The target is gamma-glutamylcyclotransferase from Desulfovibrio.

Target sequence: MDITASFDRYGRKDKQYYFAYGSNMHPAQVGTRCTAPHAVCTACLADHKLAFYGRNRVWDGGMETVVPAPGREVWGVLYELSFGDSLSLDMWGHARLDGGGVYFHYPVLLLDGAGNEHAAVLYKKDVLGKPVPPSSEYMAFIMEAARQRALPPRYLQILETMESTPARYEVPRAEKQLRGVLVEATCRECAG

Starting minibinder: MSREELEEEFEELIEILKSSGNPVAVFYAAFMRRRIAYSGGKKIKREVKELKKVLKDFGLEKD

The predicted pose of the binder on its target:
């Protein structure tokens, strides 16, 4: 494939639109994984719900995905990323590090608070087996991110009711290959 | 499948998305083509698998 011809064919700004509905909503985490992430707005994914599957050793619990659920919604942050930051985000552990299903790019249509539509991709995880609750610590990290991003109060209340289970060991637990990044992104002082 | 067969399948799946009349599918086609252009097709097998998952959810499977 001719890379030059492919870029010309798309003729687009060097930007990628990414919807974060889990831990990457947290400004400290996304700031570690991206050079210049731009939070465009908060937005809603209609007819889906937040769900947790797999088991991640770093947080000792299920990791987030979205699944179809008529009448339900998922709130998060729409980022405008450089192409390079989009690729960096791909590397930082949504695809292969949780010991469960693989994360992949899934396109969605989002609605912001003003009713404007936005096309973006999110990381969707394969749903393998039964749901696995997140650790209480991971859910608290996601809740703190949601509060810092000022997601709607009704959505915060829904997140507070979600099942979680206390981690069996101190989390987040650094993995050898991601140790420096995970420690920085999940610093208790930084996360709150 | 050979690299060439995977590239042909990738293009076929992209055309299904572009021809669907669904703006989100068209957006996704452009997104995925940009990534394959950057990689030079080194991740073609993974990209074809991801495309198939999305097509299934959109009701656009060729089977």
């Amino acid at each position: 494939m001719d890379i030059t011809a492919s870029f010309d064919r798309y003729g687009r700004k060097d930007k990628q639109y990414y919807f974060a509905y889990g831990s990457n909503m947290h400004p400290a985490q996304v700031g570690t994984r991206c050079t210049a992430p731009h939070a465009v707005c908060t937005a809603c994914l209609a007819d889906h719900k937040l769900a947790f599957y797999g088991r991640n050793r770093v947080w000792d619990g299920g990791m987030e995905t979205v699944v179809p659920a008529p009448g339900r919604e998922v709130w998060g942050v729409l980022y405008e990323l450089s192409f390079g930051d989009s690729l960096s985000l791909d590397m930082w552990g949504h695809a292969r590090l949780d010991g469960g299903g693989v994360y992949f790019h899934y396109p969605v249509l989002l609605l912001d608070g003003a009713g404007n539509e936005h096309a973006a991709v999110l990381y969707k995880k394969d749903v393998l087996g039964k749901p696995v609750p997140p650790s209480s610590e991971y859910m608290a990290f996601i809740m703190e991110a949601a509060r810092q991003r000022a997601l709607p109060p009704r959505y915060l209340q829904i997140l507070e009711t979600m099942e979680s289970t206390p981690a069996r060991y101190e989390v987040p637990r650094a993995e050898k290959q991601l140790r420096g990044v995970l420690v920085e992104a999940t610093c208790r002082e930084c996360a709150g | 499948m050979s690299r060439e067969e995977l590239e042909e399948e990738f293009e076929e799946l992209i055309e299904i998305l572009k021809s669907s009349g669904n703006p989100v599918a068209v957006f996704y086609a452009a997104f995925m083509r940009r990534r394959i252009a950057y990689s030079g097709g080194k991740k073609i097998k993974r990209e074809v698998k991801e495309l198939k998952k999305v097509l299934k959810d959109f009701g656009l499977e060729k089977d």

Every structure and every effect on binding here is computed, a judgment of a predicted interface rather than a measurement.

The first trial makes the swaps F27D+E50D in the binder. Its F27, on helix 2, rests on target A119, A120 and V121, while its E50, on helix 3, lies against target F104. The variant ranks far worse than the start. The binder shifts, and D27 turns to target R9 and Y10, forming a salt bridge with the arginine; D50 stays on target F104. A small, charged side chain is probably a poor substitute for a ring on that hydrophobic patch.

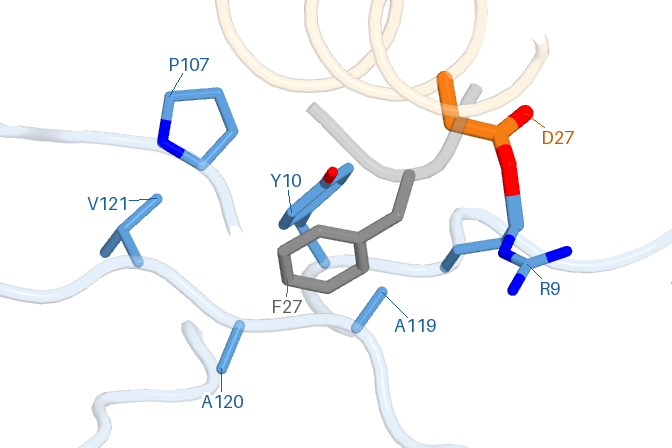
F27D, with the old side chain in gray, the new one in orange, and target residues including R9, Y10 and A119 to V121 in blue. Throughout, dashed lines are the polar contacts of just the one model drawn; the discussion ignores those that don't recur across predictions.

Trial 2 applies Y28W+D57Q to the start. Binder Y28 hydrogen-bonds to the backbone of target H105 and touches target P107; D57 hydrogen-bonds to target Y106. Predicted affinity falls sharply, and the binder cannot be placed reliably. Tryptophan may be too bulky here, though either swap could be responsible.

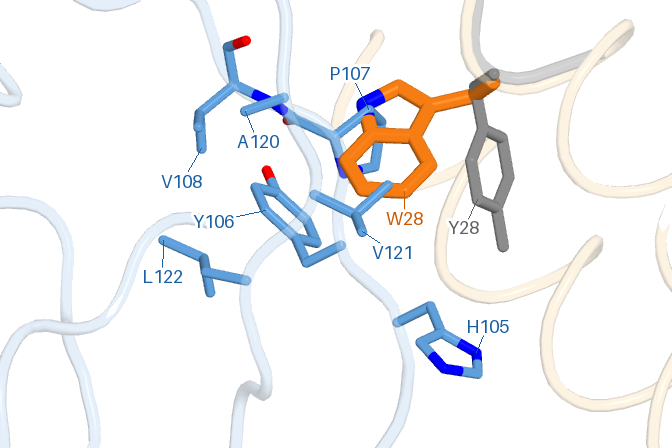
Y28W, overlaid on the earlier pose, beside target H105, P107 and V121.

Next comes F27Y+F31L+A37Q+E50D. Besides revisiting positions 27 and 50, it changes F31, which sits against target Q16, H105 and V121, and A37, which grazes target M1. The set is predicted to weaken binding greatly. No dependable pose emerges, so losing the F31 ring is only one possible cause.

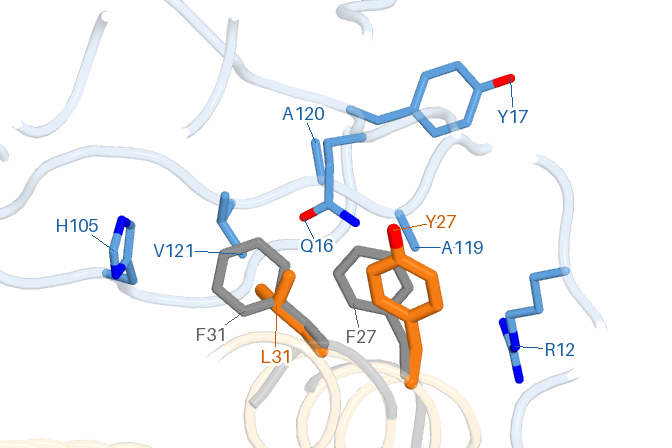
F27Y+F31L, overlaid on the earlier pose, near target Q16, H105 and A119 to V121.

Trial 4 is E11F+Y28F+A30V+Y38V. Binder E11 and A30 have no steady partners, Y28 bonds to the target H105 backbone, and Y38 covers target F83 and L87. The design ranks lower. F28 keeps its packing but lacks the hydroxyl for that bond, V38 reaches the same partners, and binder R35 trades its hydrogen bond to target S86 for one to target H105. Valine may cover the hydrophobic patch less fully than tyrosine.

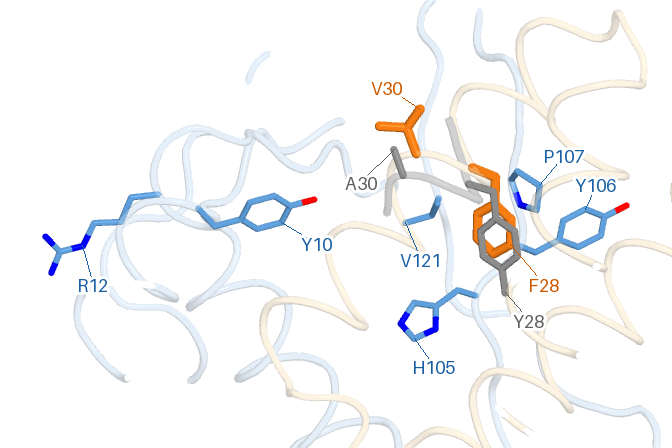
Y28F+A30V with target Y10, R12, H105 and P107.

In E11Y+A29P+F31V+R33I, the only well-engaged residue replaced is F31, on target Q16, H105 and V121. R33 brushes target M1, and the others make no lasting contact. This variant ranks far lower. In a shifted pose, V31 meets target L97, Y11 meets target I3, and I33 meets target F7 and Y10. Proline may distort helix 2, compounding the loss of a large ring.

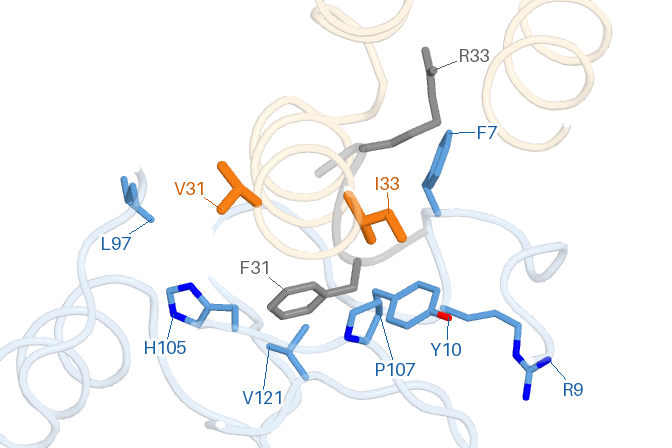
R33I+F31V with target F7, Y10, L97 and H105.

Trial 6, F27L+Y38W, alters the rings lying on target A119 to V121 and on target F83 and L87. It is predicted to impair binding severely, and the binder's placement becomes uncertain. Both replacements are hydrophobic, which suggests that shape matters too in at least one of these spots.

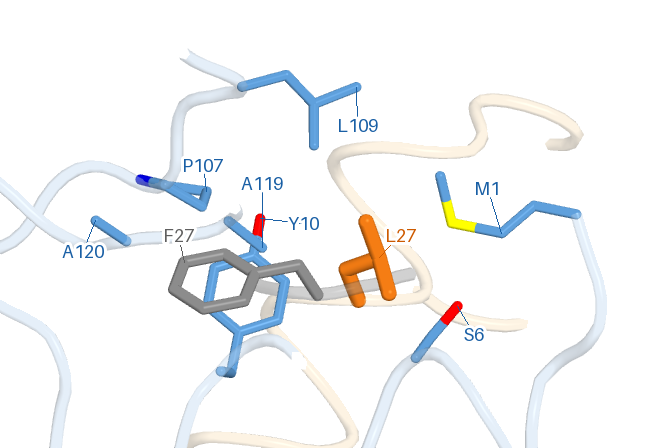
F27L among target Y10, L109, A119 and A120.

Trial 7 makes K49R+E50D, again on the start. Binder K49 has no steady contact, and E50 leans on target F104. The pair ranks better and becomes the incumbent, the design that later swaps build on. The pose shifts, and D50 adds hydrogen bonds to the backbone and side chain of target H105, while R49 skims target V102 and Y103. The shorter acid seems well placed for those bonds, although it is not tested alone and did not rescue trials 1 and 3.

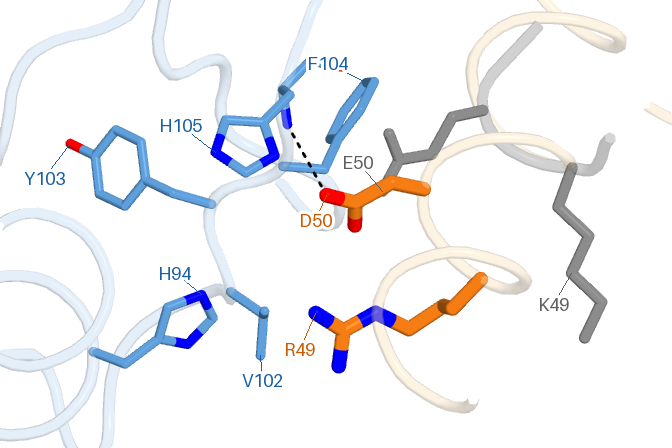
K49R+E50D beside target V102, Y103, F104 and H105.

R34V+K53Y follows. In the incumbent, R34 lies against target K13 and F83, while K53 touches target F104 and forms a salt bridge with target D126. Predicted affinity falls. V34 keeps only target F83, and Y53 settles against target F104, Y106 and K124. The new packing apparently does not repay the lost charge pair and shorter reach at position 34.

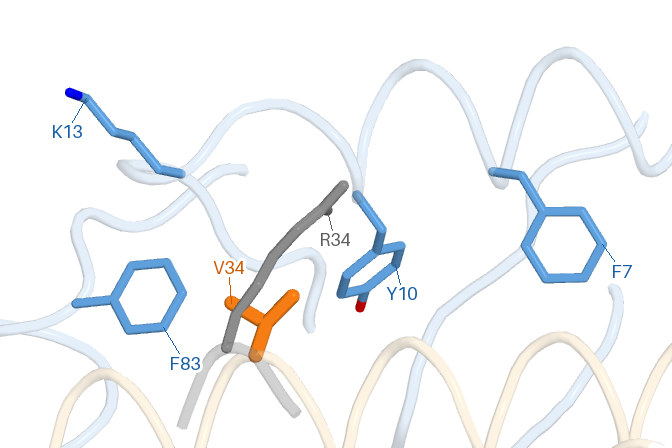
R34V with target F7, Y10, K13 and F83.

Trial 9 is G21F+A30F+R35H+R49Y. Binder R35 hydrogen-bonds to target Q16 and S86 and pairs with target D90; the other three touch little or nothing. The result ranks far below the incumbent. Its pose is too uncertain to read, but histidine, shorter and mostly neutral, is unlikely to sustain arginine's network.

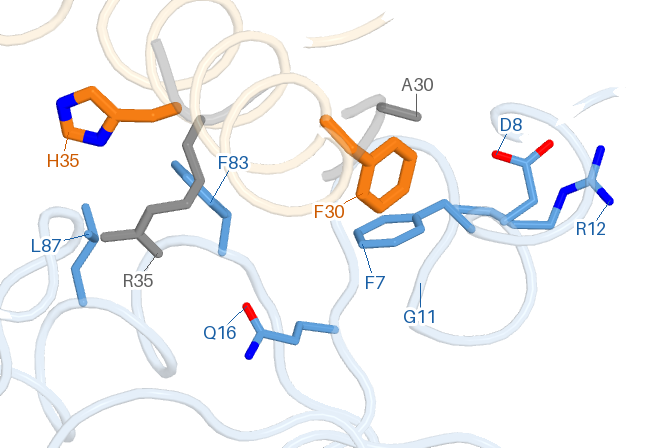
R35H+A30F near target F7, Q16, F83 and L87.

With F27Y+R46Q, the changes fall on a ring touching target Y10, A119 and A120, and an arginine that contacts target H94 and forms a salt bridge with target D90. Predicted affinity is about unchanged, and the incumbent stays. The binder shifts, Y27 hydrogen-bonds to the backbone of target Y17, and Q46 disengages. Gain and loss may cancel; at least in this setting, tyrosine seems tolerated at position 27.

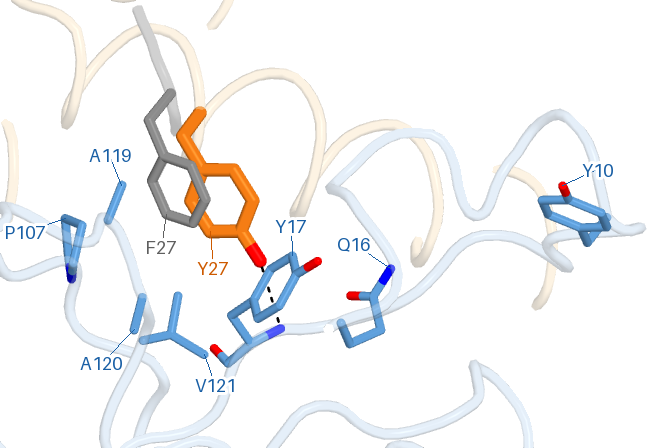
F27Y with target Y10, Y17, A119 and A120.

Trial 11 combines G21H+V24R+F27M+R35E. Binder G21 is free of the target, V24 rests on target P107 and V108, F27 covers its patch, and R35 pairs with target D90. Binding is predicted to weaken greatly, with no trustworthy pose. Plausible causes include putting a charge on a hydrophobic surface and facing target D90 with another acid.

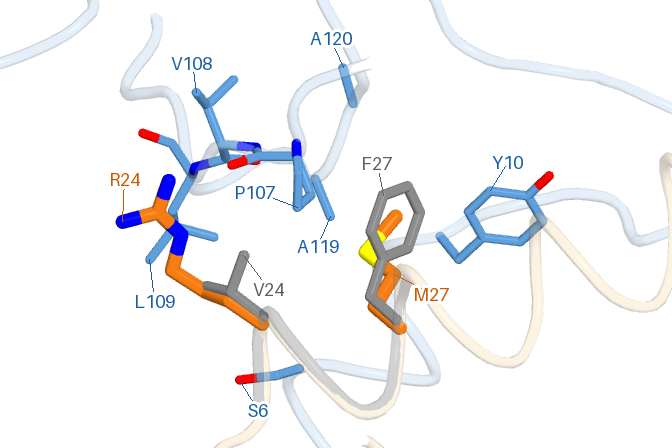
F27M+V24R, overlaid on the earlier pose, near target P107, V108, A119 and A120.

F31I+R49E replaces a ring on target Q16 and V121, along with the arginine skimming target V102 and Y103. It ranks worse. I31 retains only its packing against target Q16, and E49 finds no steady partner. Isoleucine probably cannot span the site as phenylalanine does, though the charge reversal may contribute.

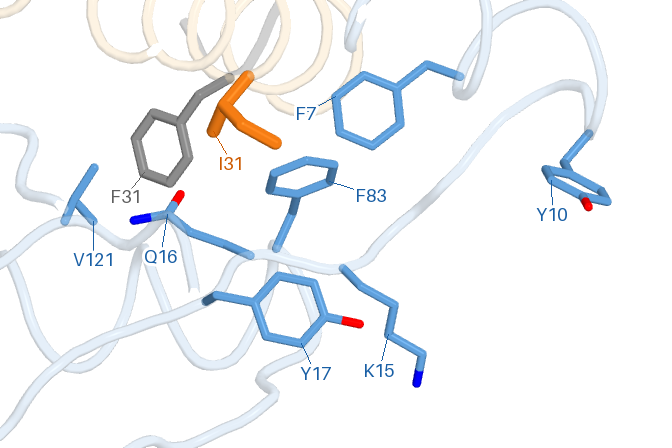
F31I among target Q16, Y17, F83 and V121.

Trial 13 is Y28F+K43T+F58W+K62P. Binder Y28 bonds to the target H105 backbone, K43 grazes target M91, F58 sits on target Y106 and P107, and K62 has no steady contact. Predicted affinity rises, and all four swaps join the incumbent. W58 keeps its packing and adds a hydrogen bond to target Y106. F28 stays on target H105, P107 and V121 without its bond, T43 brushes target L87, and P62 remains unengaged. Binder F27 and F31 also regain target V121 and H105, respectively. Tryptophan's ability to both pack and donate a hydrogen bond may help, but no swap is isolated.

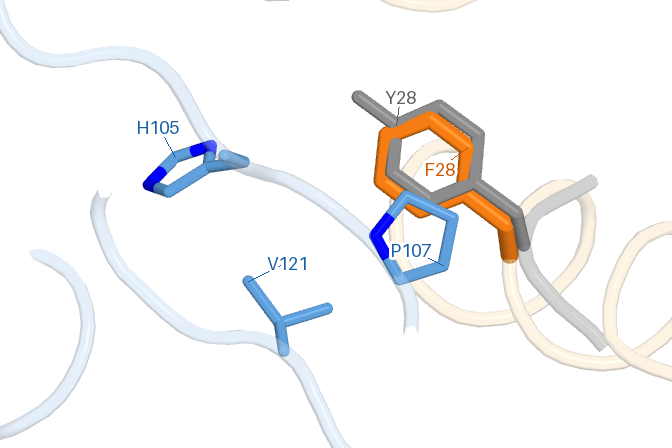
Y28F against target H105, P107 and V121.

Next is V26I+T43N+R49K+D50E. In this incumbent, V26 touches target I3 and Y10, T43 brushes target L87, R49 hydrogen-bonds to the target Y103 backbone, and D50 bonds to target H105. The variant ranks lower. E50 preserves the aspartate's bonds, but the other three disengage, and binder R46 loses its salt bridge to target D90. Those losses seem a likelier cause than the longer acid itself.

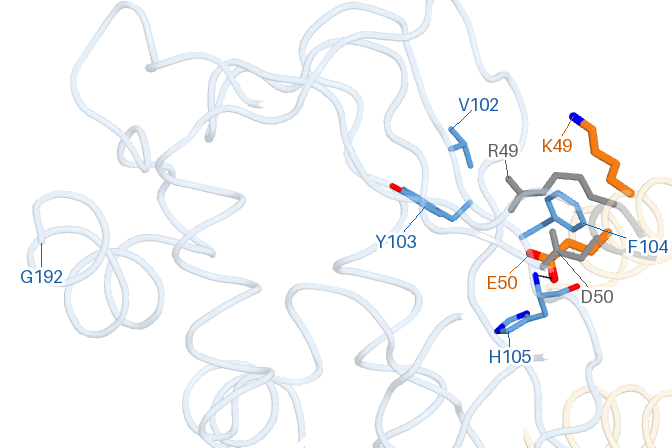
D50E+R49K beside target V102, Y103, F104 and H105.

Trial 15 makes P23F+R35P+R46S+K53R. Binder P23 touches target M1, R35 and R46 both pair with target D90, and K53 pairs with target D126. Predicted affinity drops steeply. Although the pose shifts, F23 and R53 keep their partners, whereas P35 and S46 lose theirs. Removing both salt bridges to target D90 while putting proline in helix 2 is the likely cost.

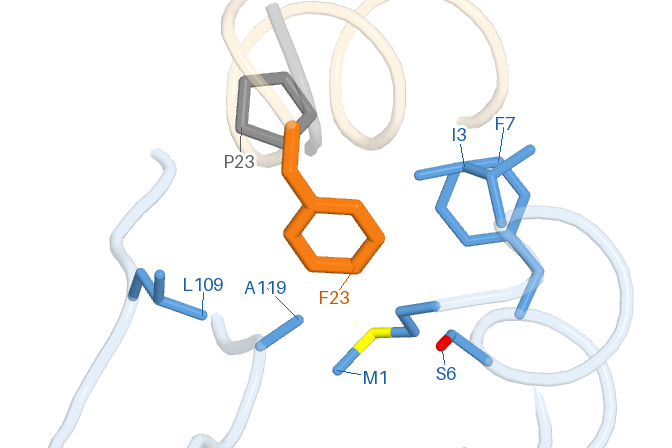
P23F with target M1, I3, F7 and L109.

F31M+R49E changes the ring on target Q16, H105 and V121 and the arginine bonded to target Y103. The design ranks far worse and has no reliable placement. Flexible methionine may replace a flat ring poorly, but as in trial 12, the effect cannot be separated from R49E.

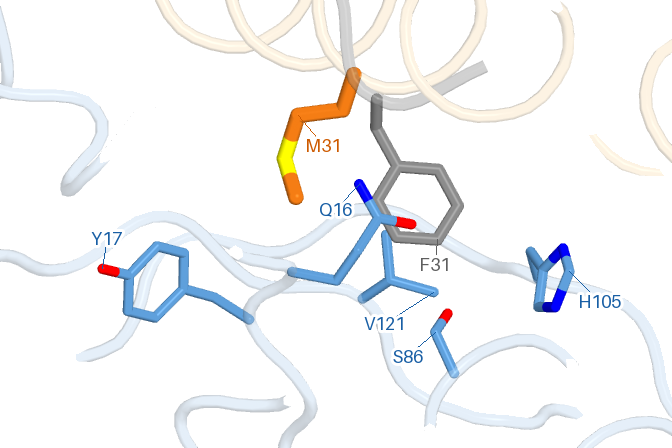
F31M, overlaid on the earlier pose, near target Q16, H105 and V121.

Trial 17 is F27L+R34E+D50K+K53Q. Binder F27 covers target Y10 and A119 to V121, R34 touches target K13 and F83, D50 bonds to target H105, and K53 pairs with target D126. The swaps are predicted to impair binding heavily. With no credible pose, contacts cannot explain why, though losing a ring and altering three charges probably disturbs several sites at once.

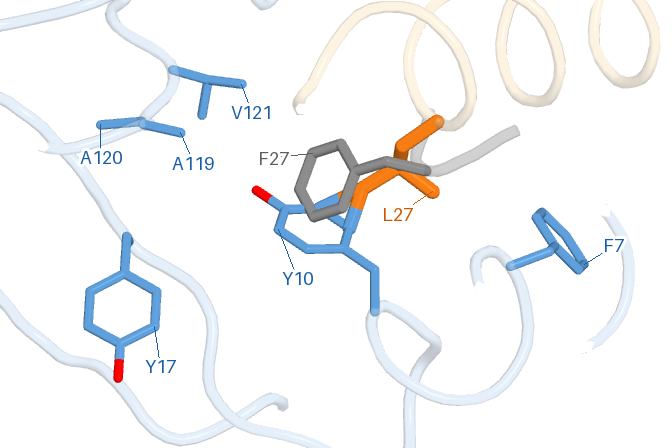
F27L among target Y10, Y17 and A119 to V121.

The best design overall comes from trial 13. It carries Y28F+K43T+K49R+E50D+F58W+K62P, ranks far higher than the start, and has a confidently predicted interface.

Final sequence: MSREELEEEFEELIEILKSSGNPVAVFFAAFMRRRIAYSGGKTIKREVRDLKKVLKDWGLEPD

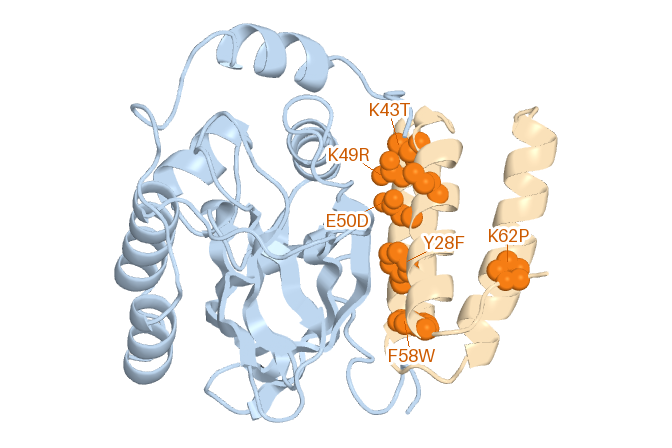
The final complex, with the target in pale blue, the binder in pale orange, and side chains that differ from the start as orange spheres.

The predictions favor a hydrophobic, ring-rich face on helix 2. Binder V24, F27, F28 and F31 cover the target's strands around H105, P107 to L109 and A119 to V121, while binder Y38 covers target F83 and L87. Phenylalanine or tyrosine can serve at positions 27 and 28, but every variant lacking F31 ranks lower.

Around that face, they favor matched polar partners: arginines at binder 35 and 46 for target D90, a positive charge at 53 for target D126, and arginine at 49 with aspartate at 50 for target Y103 and H105. Binder V54, D57 and W58 surround target Y106 with packing and hydrogen bonds. Because swaps always come in groups, each preference is an inference, but the predictions argue against replacing the central rings with nonaromatic side chains, removing or reversing paired charges, and putting proline inside helix 2.